# Side-chain chemistry at a minibinder interface with a TNase-like protein

## The target and its site

The target was a bacterial protein containing a TNase-like (thermonuclease-like) domain. The site combined hydrophobic and charged side chains on several strands and the loops around them. All structures and binding effects described here were computed, and confirming them would take experiments.

Target sequence: MVQFPPMPHERFFRNATVLQVVDGDTLDVEIDLGWSIWITERLRLEHVNTPEMRGDERDAGRWVTERVQDELPAGTEVVVASLIFDRNGRVRGKFGRTIAHLYRRADGWCLNQFLLDQKLAWETDDNGSLQSPRELALLTGLPAELR

Starting binder, a helical miniprotein of 94 residues: SKKEETLDAIEKFIELVDNGAPGEEIYAQLEKVLKKLGIKESSKMFQGLMRMASDYTKLTNSGDDSKPVKAMILNIQHALFLFGKIMYRKVEEQ

Folding the sequences together gives this model.
């Protein structure tokens, strides 16, 4: 569902289609800008940080990624809610990613909230800072052997 | 470079909208951006966006500052913001 565009500090909602789940908090999507224009964008989920797909967290990261793939397989219709002014409101940025909340269009299910509710991701603030120690033991939604 | 000039034009459009510039200035800057993007004037994209900017200009010139009217230009601003980020990111990857 497309909603009215927000004022400053609000989010724009745009229809999109999942292209692939890159990892638990990163997805590639095709966004419908309207006027017969589509763009491909790599989204970073706002307020969550999932285990990395490398190093000590690798197995946990893969598990979470597969869980997200199960909920949002390629082709799934979603809504991307992103801020109009990410960080400094500039198009030029060193590593600017679109930071967003992602909703499944069919039922309004929010991936960001799902990951937090299921204890599959650490919570971050608006600046991306963890609100807890980075410890797999805190992600109690993971199988015990991956924590 | 031509890509940097296009990014500058997009940033100017974003700034004009943020600063509440007259609709005529926003319209002119949008047209400049679309042409720098290589979008043909006969295309649905060009005509649709320019029509929206024209309608915004007429409504704001008549004193309409309601949320739906502001949303018309903010939608375009957000789309161009995303376009600009993607274009800049591709330049950085090369």

In the starting model, binder helix 4 lay across strands bearing target Phe12, Arg14, Ile37 and Ile39. Helix 3 met target Trp35 and Ile37, while helix 1 reached the loop containing target Val91 and Arg92. Every mutation was made in the binder, and each mutant was compared with the parent sequence, meaning the best design up to that point.

## Helix 4 and its neighbors on helices 1 and 3

The first mutant combined Leu7Ile, Glu11Asp, Asn75Glu and Lys85Val, and its predicted binding was weaker. In the parent, binder Leu7 rested against target Arg92, Glu11 formed a salt bridge with it, Asn75 hydrogen-bonded to target Arg14, and Lys85 reached the backbone of target Arg97. The mutant could not be placed reliably, so its contacts were unknown. Valine cannot make lysine's side-chain hydrogen bond, but any of the mutations could have contributed.

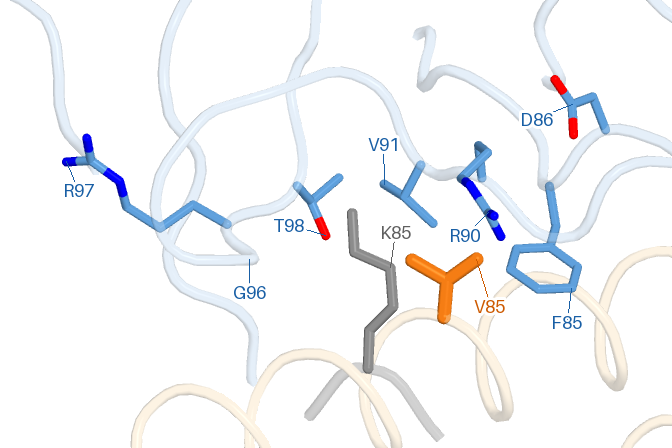
Lys85Val near target Val91, Gly96 and Arg97, with the old side chain in gray, the new one in orange and target residues in blue. Each close-up shows one of several predicted models, with close polar atoms joined by dashes; only those that persist from model to model count as bonds in the text.

Asn75His, Phe81Trp and Leu82Ile together decreased predicted affinity and left the binding mode uncertain. Besides binder Asn75's bonding to target Arg14, the parent had Phe81 against target Val91 and Leu82 against target Ile39. The replacements were chemically similar to the originals, which suggested that this face of helix 4 was sensitive to shape.

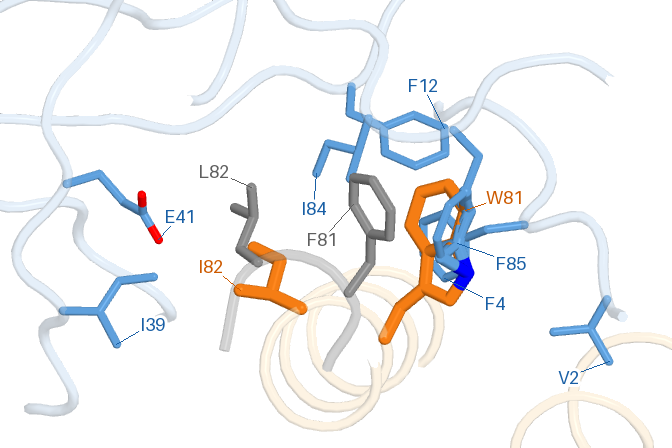
Phe81Trp and Leu82Ile with target Ile39, Ile84 and Phe85.

Pairing Ile14Ala with Leu74Ile was predicted to be deleterious. Binder Ile14 had only grazed target Phe85 and Val91, while Leu74 lay against target Phe12. No dependable arrangement emerged for the mutant. Alanine removes hydrophobic surface and isoleucine moves a branch close to the backbone, so either might have loosened the fit.

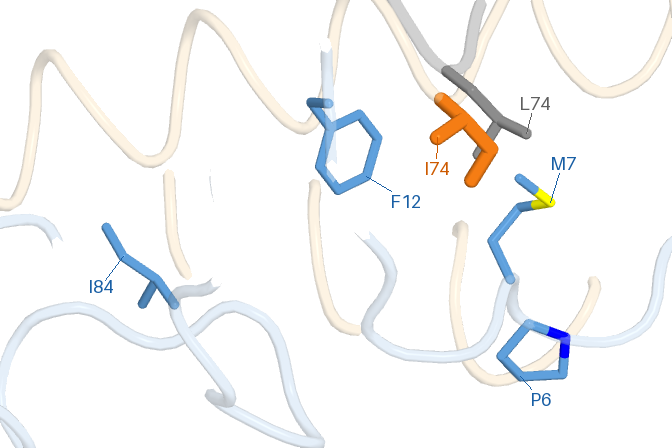
Leu74Ile beside target Pro6, Met7 and Phe12.

A mutant carrying Ile10Leu, Met45Phe, His78Tyr and Phe81Tyr ranked worse. In the parent, binder Ile10 brushed target Val91, Phe81 leaned on it, and Met45 met target Ile37. Binder His78 sat among target Phe12, Arg14 and Ile84, hydrogen-bonding to target Arg14 and Ser82. A longer tyrosine might not preserve that geometry, although the uncertain model could not single out a cause.

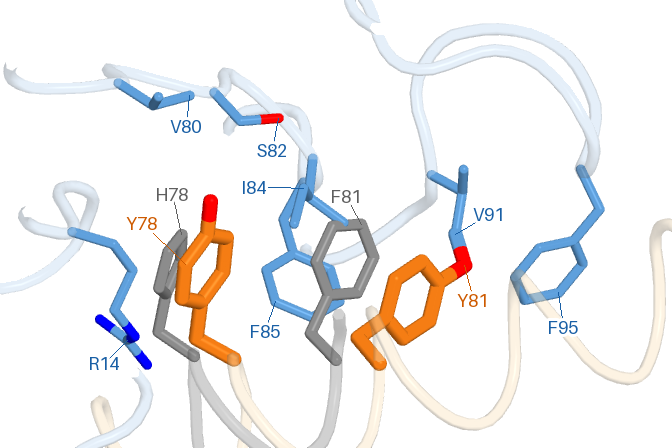
His78Tyr and Phe81Tyr with target Arg14, Ser82, Ile84 and Val91.

With His78Ala alone, predicted binding was weaker, and the binder again had no well-defined position. Alanine offers neither a ring for packing nor nitrogens for hydrogen bonding. Taken with the tyrosine mutant, this suggested that the spot between target Phe12, Arg14 and Ser82 suited a compact, polar ring.

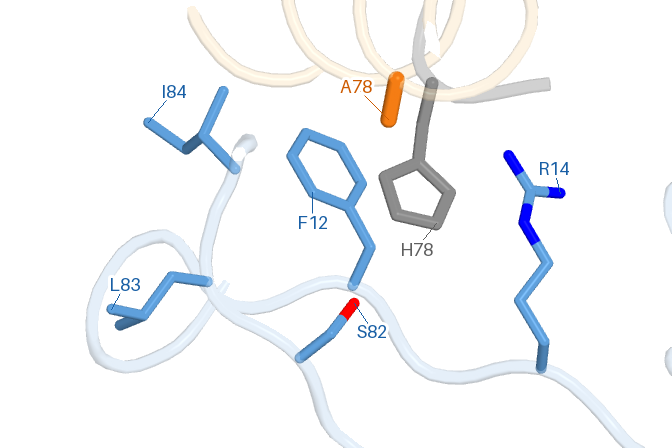
His78Ala with target Phe12, Arg14, Ser82 and Ile84.

Asp18His, on helix 1, was predicted to be neutral. The aspartate had scarcely reached target Phe85, whereas histidine lay against both it and target Pro8. The binder shifted, bringing its Ile10, Glu11 and Ile14 onto target Phe95 but losing the salt bridge from its Asp8 to target Arg92, along with some nearby packing. Gains and losses apparently balanced, and the starting design remained the parent.

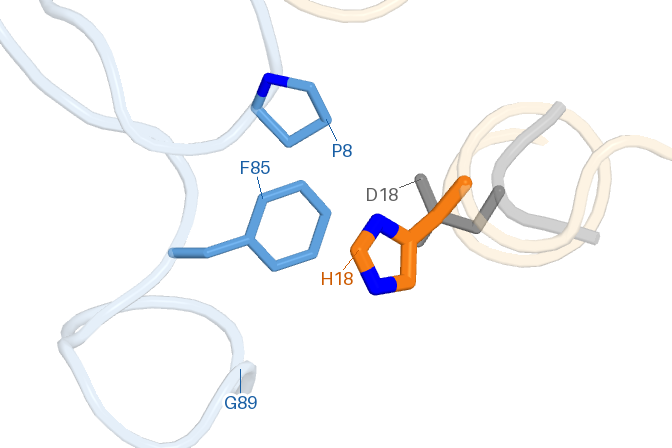
Asp18His near target Pro8 and Phe85.

## The strand beside Trp35 and the loops around Phe85 and Arg92

Leu49Met with Ile86Asp increased predicted affinity. Binder position 49 stayed against target Trp35 and position 86 against target Ile39, so the contacts did not explain the gain. Flexible methionine may have adapted well to the indole ring, or aspartate may have suited the polar backbone of the nearby strand. Both mutations entered the parent sequence.

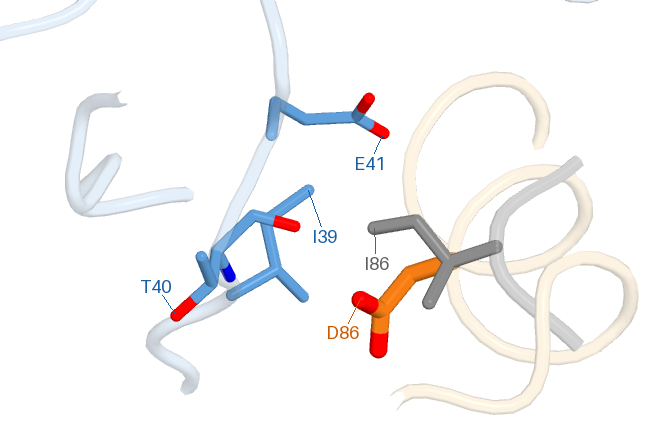
Ile86Asp beside target Ile39, Thr40 and Glu41.

Gln77Ile made predicted binding much weaker. Binder Gln77 had rested on target Phe85, and without it no convincing complex was modelled. A hydrophobic residue might seem a natural partner for phenylalanine, but isoleucine is shorter than glutamine and bulkier near the backbone. Reach and flexibility may have mattered more here than hydrophobicity.

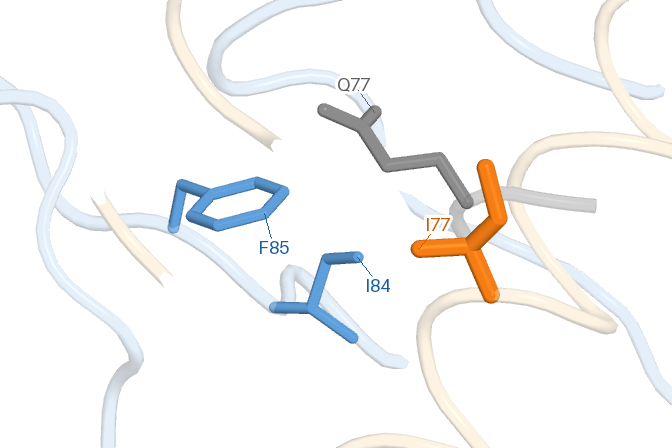
Gln77Ile next to target Ile84 and Phe85.

Glu11Gln left predicted affinity essentially unchanged and was not retained. The glutamate had formed a salt bridge with target Arg92 and a hydrogen bond to the backbone of target Val91, while glutamine only skimmed Val91. As the binder moved, its Leu7 met target Phe95, and its Asp8 and Tyr88 left target Arg92. The charge pairs thus appeared dispensable, perhaps because water competes well for exposed charges.

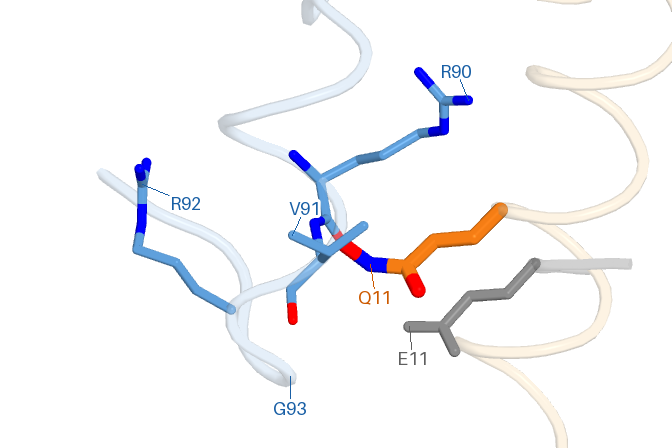
Glu11Gln alongside target Val91 and Arg92.

Glu4Met ranked about level with the parent and was also set aside. A hydrogen bond between binder position 4 and target Arg92, involving backbone, gave way to a glancing contact. This too suggested that the arginine contributed little.

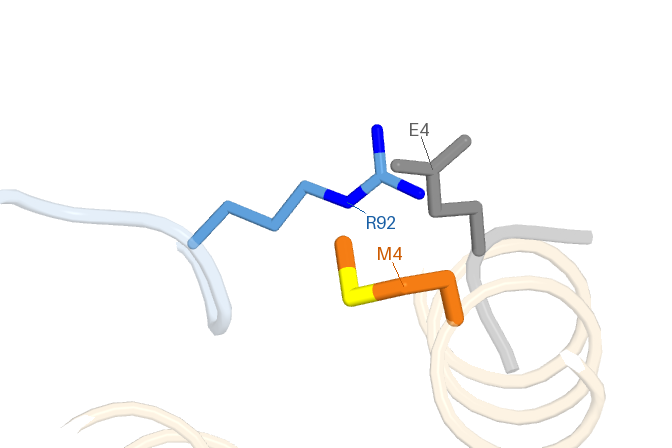
Glu4Met near target Arg92.

## The Phe95 loop and the flanks of helix 4

Predicted binding was much stronger with Leu7Glu, Met52Asp, Leu74Tyr and Phe83Tyr together. Binder position 7 moved from target Arg92 to Phe95, and Asp52 largely gave up methionine's contact with target Trp35. Binder Tyr74 remained on target Phe12, while Tyr83 kept target Leu33 and Ile37 but lost Ile39.

The whole binder shifted, releasing its Asp8 and Tyr88 from target Arg92 and its Met45 from target Trp35. Binder Glu11 gained a salt bridge with target Lys94, and Asp86 a hydrogen bond to the backbone of target Thr40. The new seating may have driven the gain, though no single mutation could be credited. All four were carried forward.

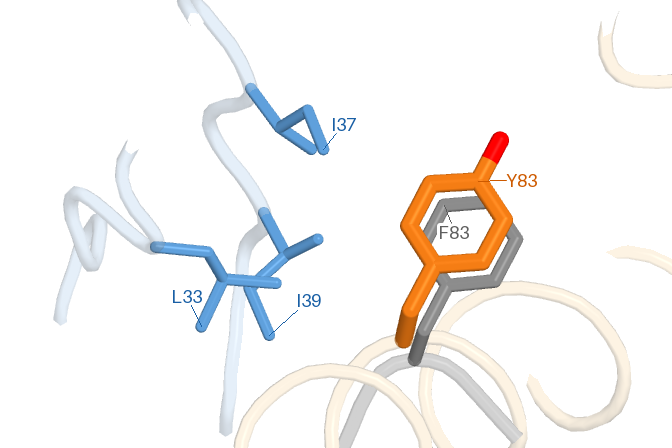
Phe83Tyr with target Leu33, Ile37 and Ile39.

The combination of Met45Ala, Asp52Asn and Lys85Arg ranked far worse. Binder Lys85 had lain on target Phe95 and bonded to the backbone of target Gly96. Arginine kept that bond and added a salt bridge to target Glu41 and a backbone bond to target Arg97, but left Phe95. Binder Ala45 met target Trp35 instead of Ile37, position 52 stayed marginal, and binder Ile14 lost target Phe85. The added polar contacts apparently did not repay the lost hydrophobic packing.

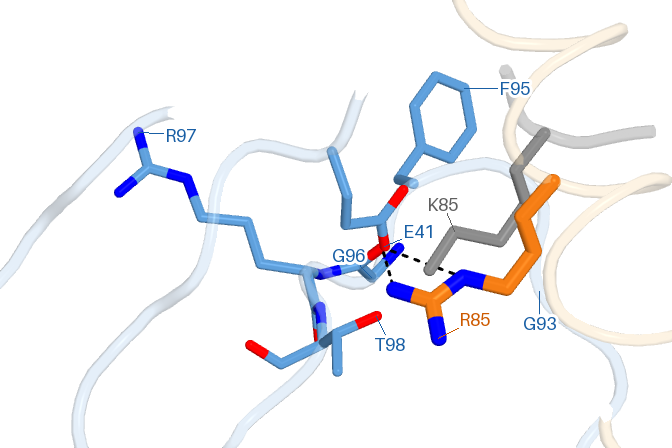
Lys85Arg among target Glu41, Phe95, Gly96 and Arg97.

Glu7Gln with Phe81Asn decreased predicted affinity. Binder position 7 stayed on target Phe95, but Asn81 touched only target Ile84, where phenylalanine had spanned Ile84 and Val91. Binder Asp52 gained a hydrogen bond to target Trp35, and Asp86 lost its bond to target Thr40. Placing a small amide in a hydrophobic spot was the likelier cause, though it was not tested alone.

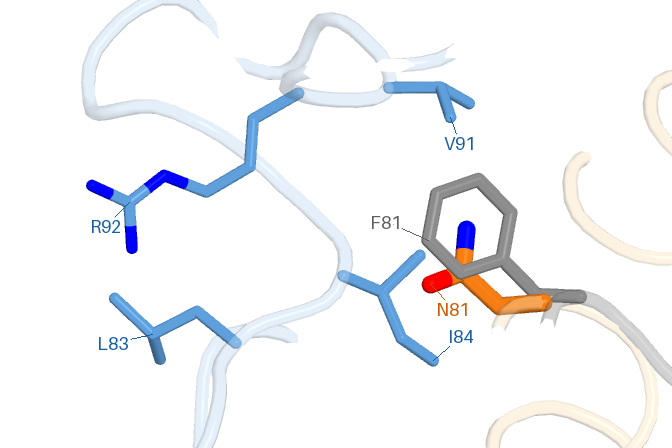
Phe81Asn with target Ile84 and Val91.

Tyr74Trp was predicted to be neutral, so tyrosine stayed. The larger ring exchanged contact with target Phe12 for target Pro6 and Met7. This edge of the site seemed to offer alternative resting places for an aromatic side chain.

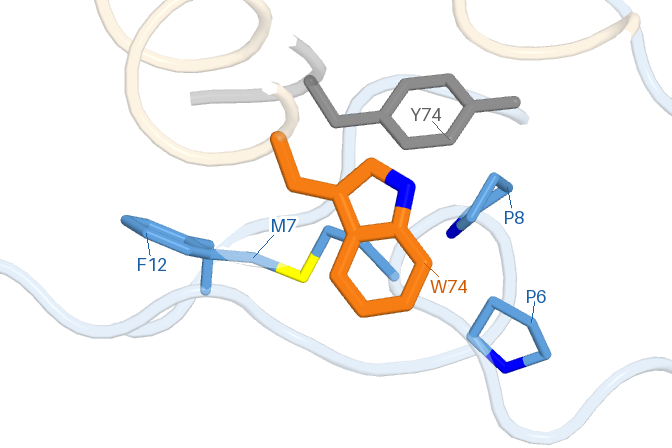
Tyr74Trp near target Pro6, Met7 and Phe12.

Tyr88Phe was predicted to be beneficial and joined the parent sequence. The tyrosine had no lasting contact with the target, whereas phenylalanine settled against target Phe95. Removing the hydroxyl probably made this nonpolar pairing easier, since a buried hydroxyl needs a hydrogen-bonding partner. The gain came despite loss of the bond from binder Asp86 to target Thr40.

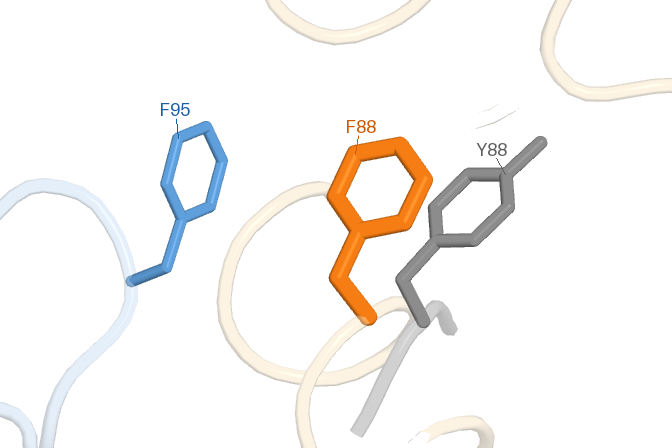
Tyr88Phe beside target Phe95.

## The Ile84 loop and the periphery

Val69Thr with Phe81Ile gave weaker predicted binding. Binder position 69 had no steady target partner before or after. Binder Ile81 still touched target Ile84 and Val91, but binder Ile14 lost target Ile84 and binder Asp18 lost target Phe85. The phenyl ring may therefore have helped to seat helix 1 against this loop.

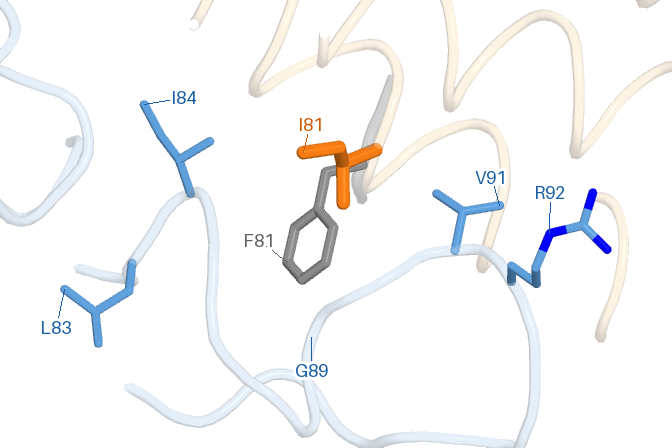
Phe81Ile with target Ile84, Val91 and Arg92.

Predicted affinity increased with Asn19Glu, Val69Thr and Met87Phe, and all three were kept. None of these positions held a steady contact with the target in either model, although binder Leu82 gained target Ile31. The contacts explained little, and an indirect effect through the binder's own packing was possible. Thr69's presence here also pointed to Phe81Ile as the likelier liability in the preceding mutant.

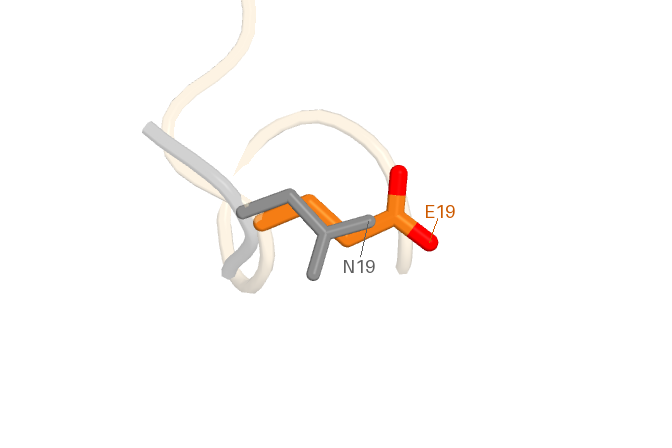
Asn19Glu, with no target residue near enough to be drawn.

Ile14Ala, Lys44Tyr, Asp52Trp and Tyr74Thr together were predicted to be strongly deleterious. Binder Ala14 lost target Ile84 and Phe85 and merely brushed target Arg92. Binder Tyr44 replaced a hydrogen bond to target Ser36 with packing, Trp52 lay on target Trp35, and Thr74 moved from target Met7 and Pro8 to Phe12.

Elsewhere, binder Asp18 lost target His9 and Phe85, and binder Leu82 lost target Ile31. New contacts from binder Lys3 to target Phe95, and from binder Lys85 to target Glu41 and Thr98, did not compensate. Ile14Ala and a β-branched residue at 74 had also appeared together in an earlier unfavorable mutant, so both were suspect and neither was isolated.

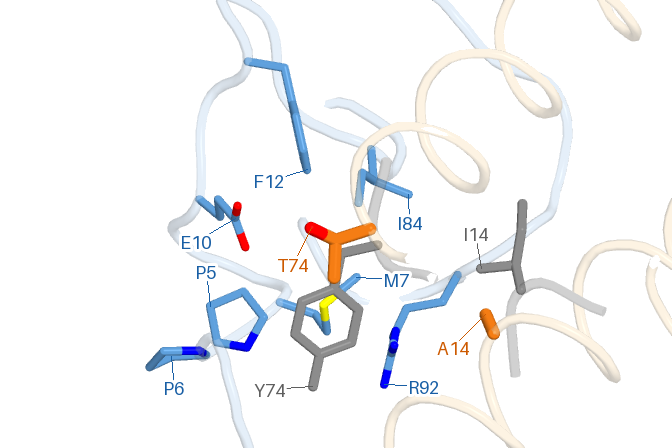
Tyr74Thr and Ile14Ala with target Met7, Phe12, Ile84 and Arg92.

## The whole interface

The best design was the parent formed by adding Asn19Glu, Val69Thr and Met87Phe. It also carried Leu7Glu, Leu49Met, Met52Asp, Leu74Tyr, Phe83Tyr, Ile86Asp and Tyr88Phe. Its predicted binding was much stronger than that of the starting design, and its interface was modelled with confidence.

Final sequence: SKKEETEDAIEKFIELVDEGAPGEEIYAQLEKVLKKLGIKESSKMFQGMMRDASDYTKLTNSGDDSKPTKAMIYNIQHALFLYGKDFFRKVEEQ

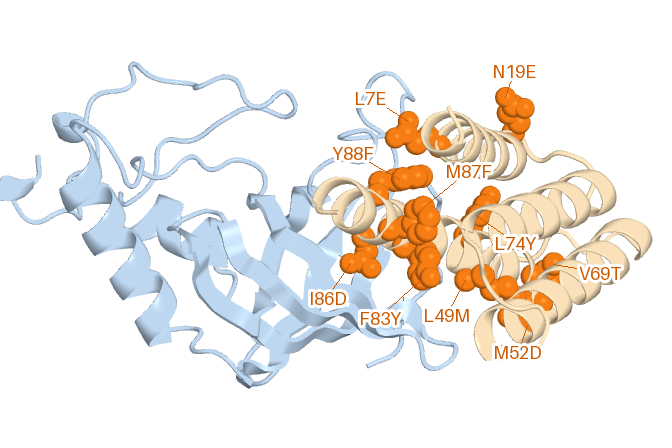
The final complex, with the target in pale blue, the binder in pale orange and side chains that differ from the start as orange spheres.

The predictions favored an interface carried by helix 4. Single mutations supported a compact polar ring at binder His78, bonded to target Arg14 and Ser82, a flexible Gln77 beside the target Ile84 loop, and a nonpolar ring at binder position 88 against target Phe95. Position 74 accepted either tyrosine or tryptophan.

Combined mutants and the final model suggested the rest. Binder Phe81 and Ile14 supplied hydrophobic bulk around target Ile84, Phe85 and Val91. Binder Met45, Met49, Leu82 and Tyr83 covered the hydrophobic stretch from target Ile31 to Ile39, including Trp35. Among polar residues, binder Asn75 bonded to target Arg14, Lys85 to the backbone of target Gly96, and Asp86 and Arg89 to that of target Thr40.

The predictions argued against alanine at binder position 78 and isoleucine at 77 and, less directly, against shrinking Ile14 or Met45 or replacing Phe81. Salt bridges to target Arg92 appeared expendable, and those to target Glu41 did not rescue mutants that had lost packing. Overall, the models favored preserving hydrophobic fit and the hydrogen bonds around target Arg14 over adding charge pairs.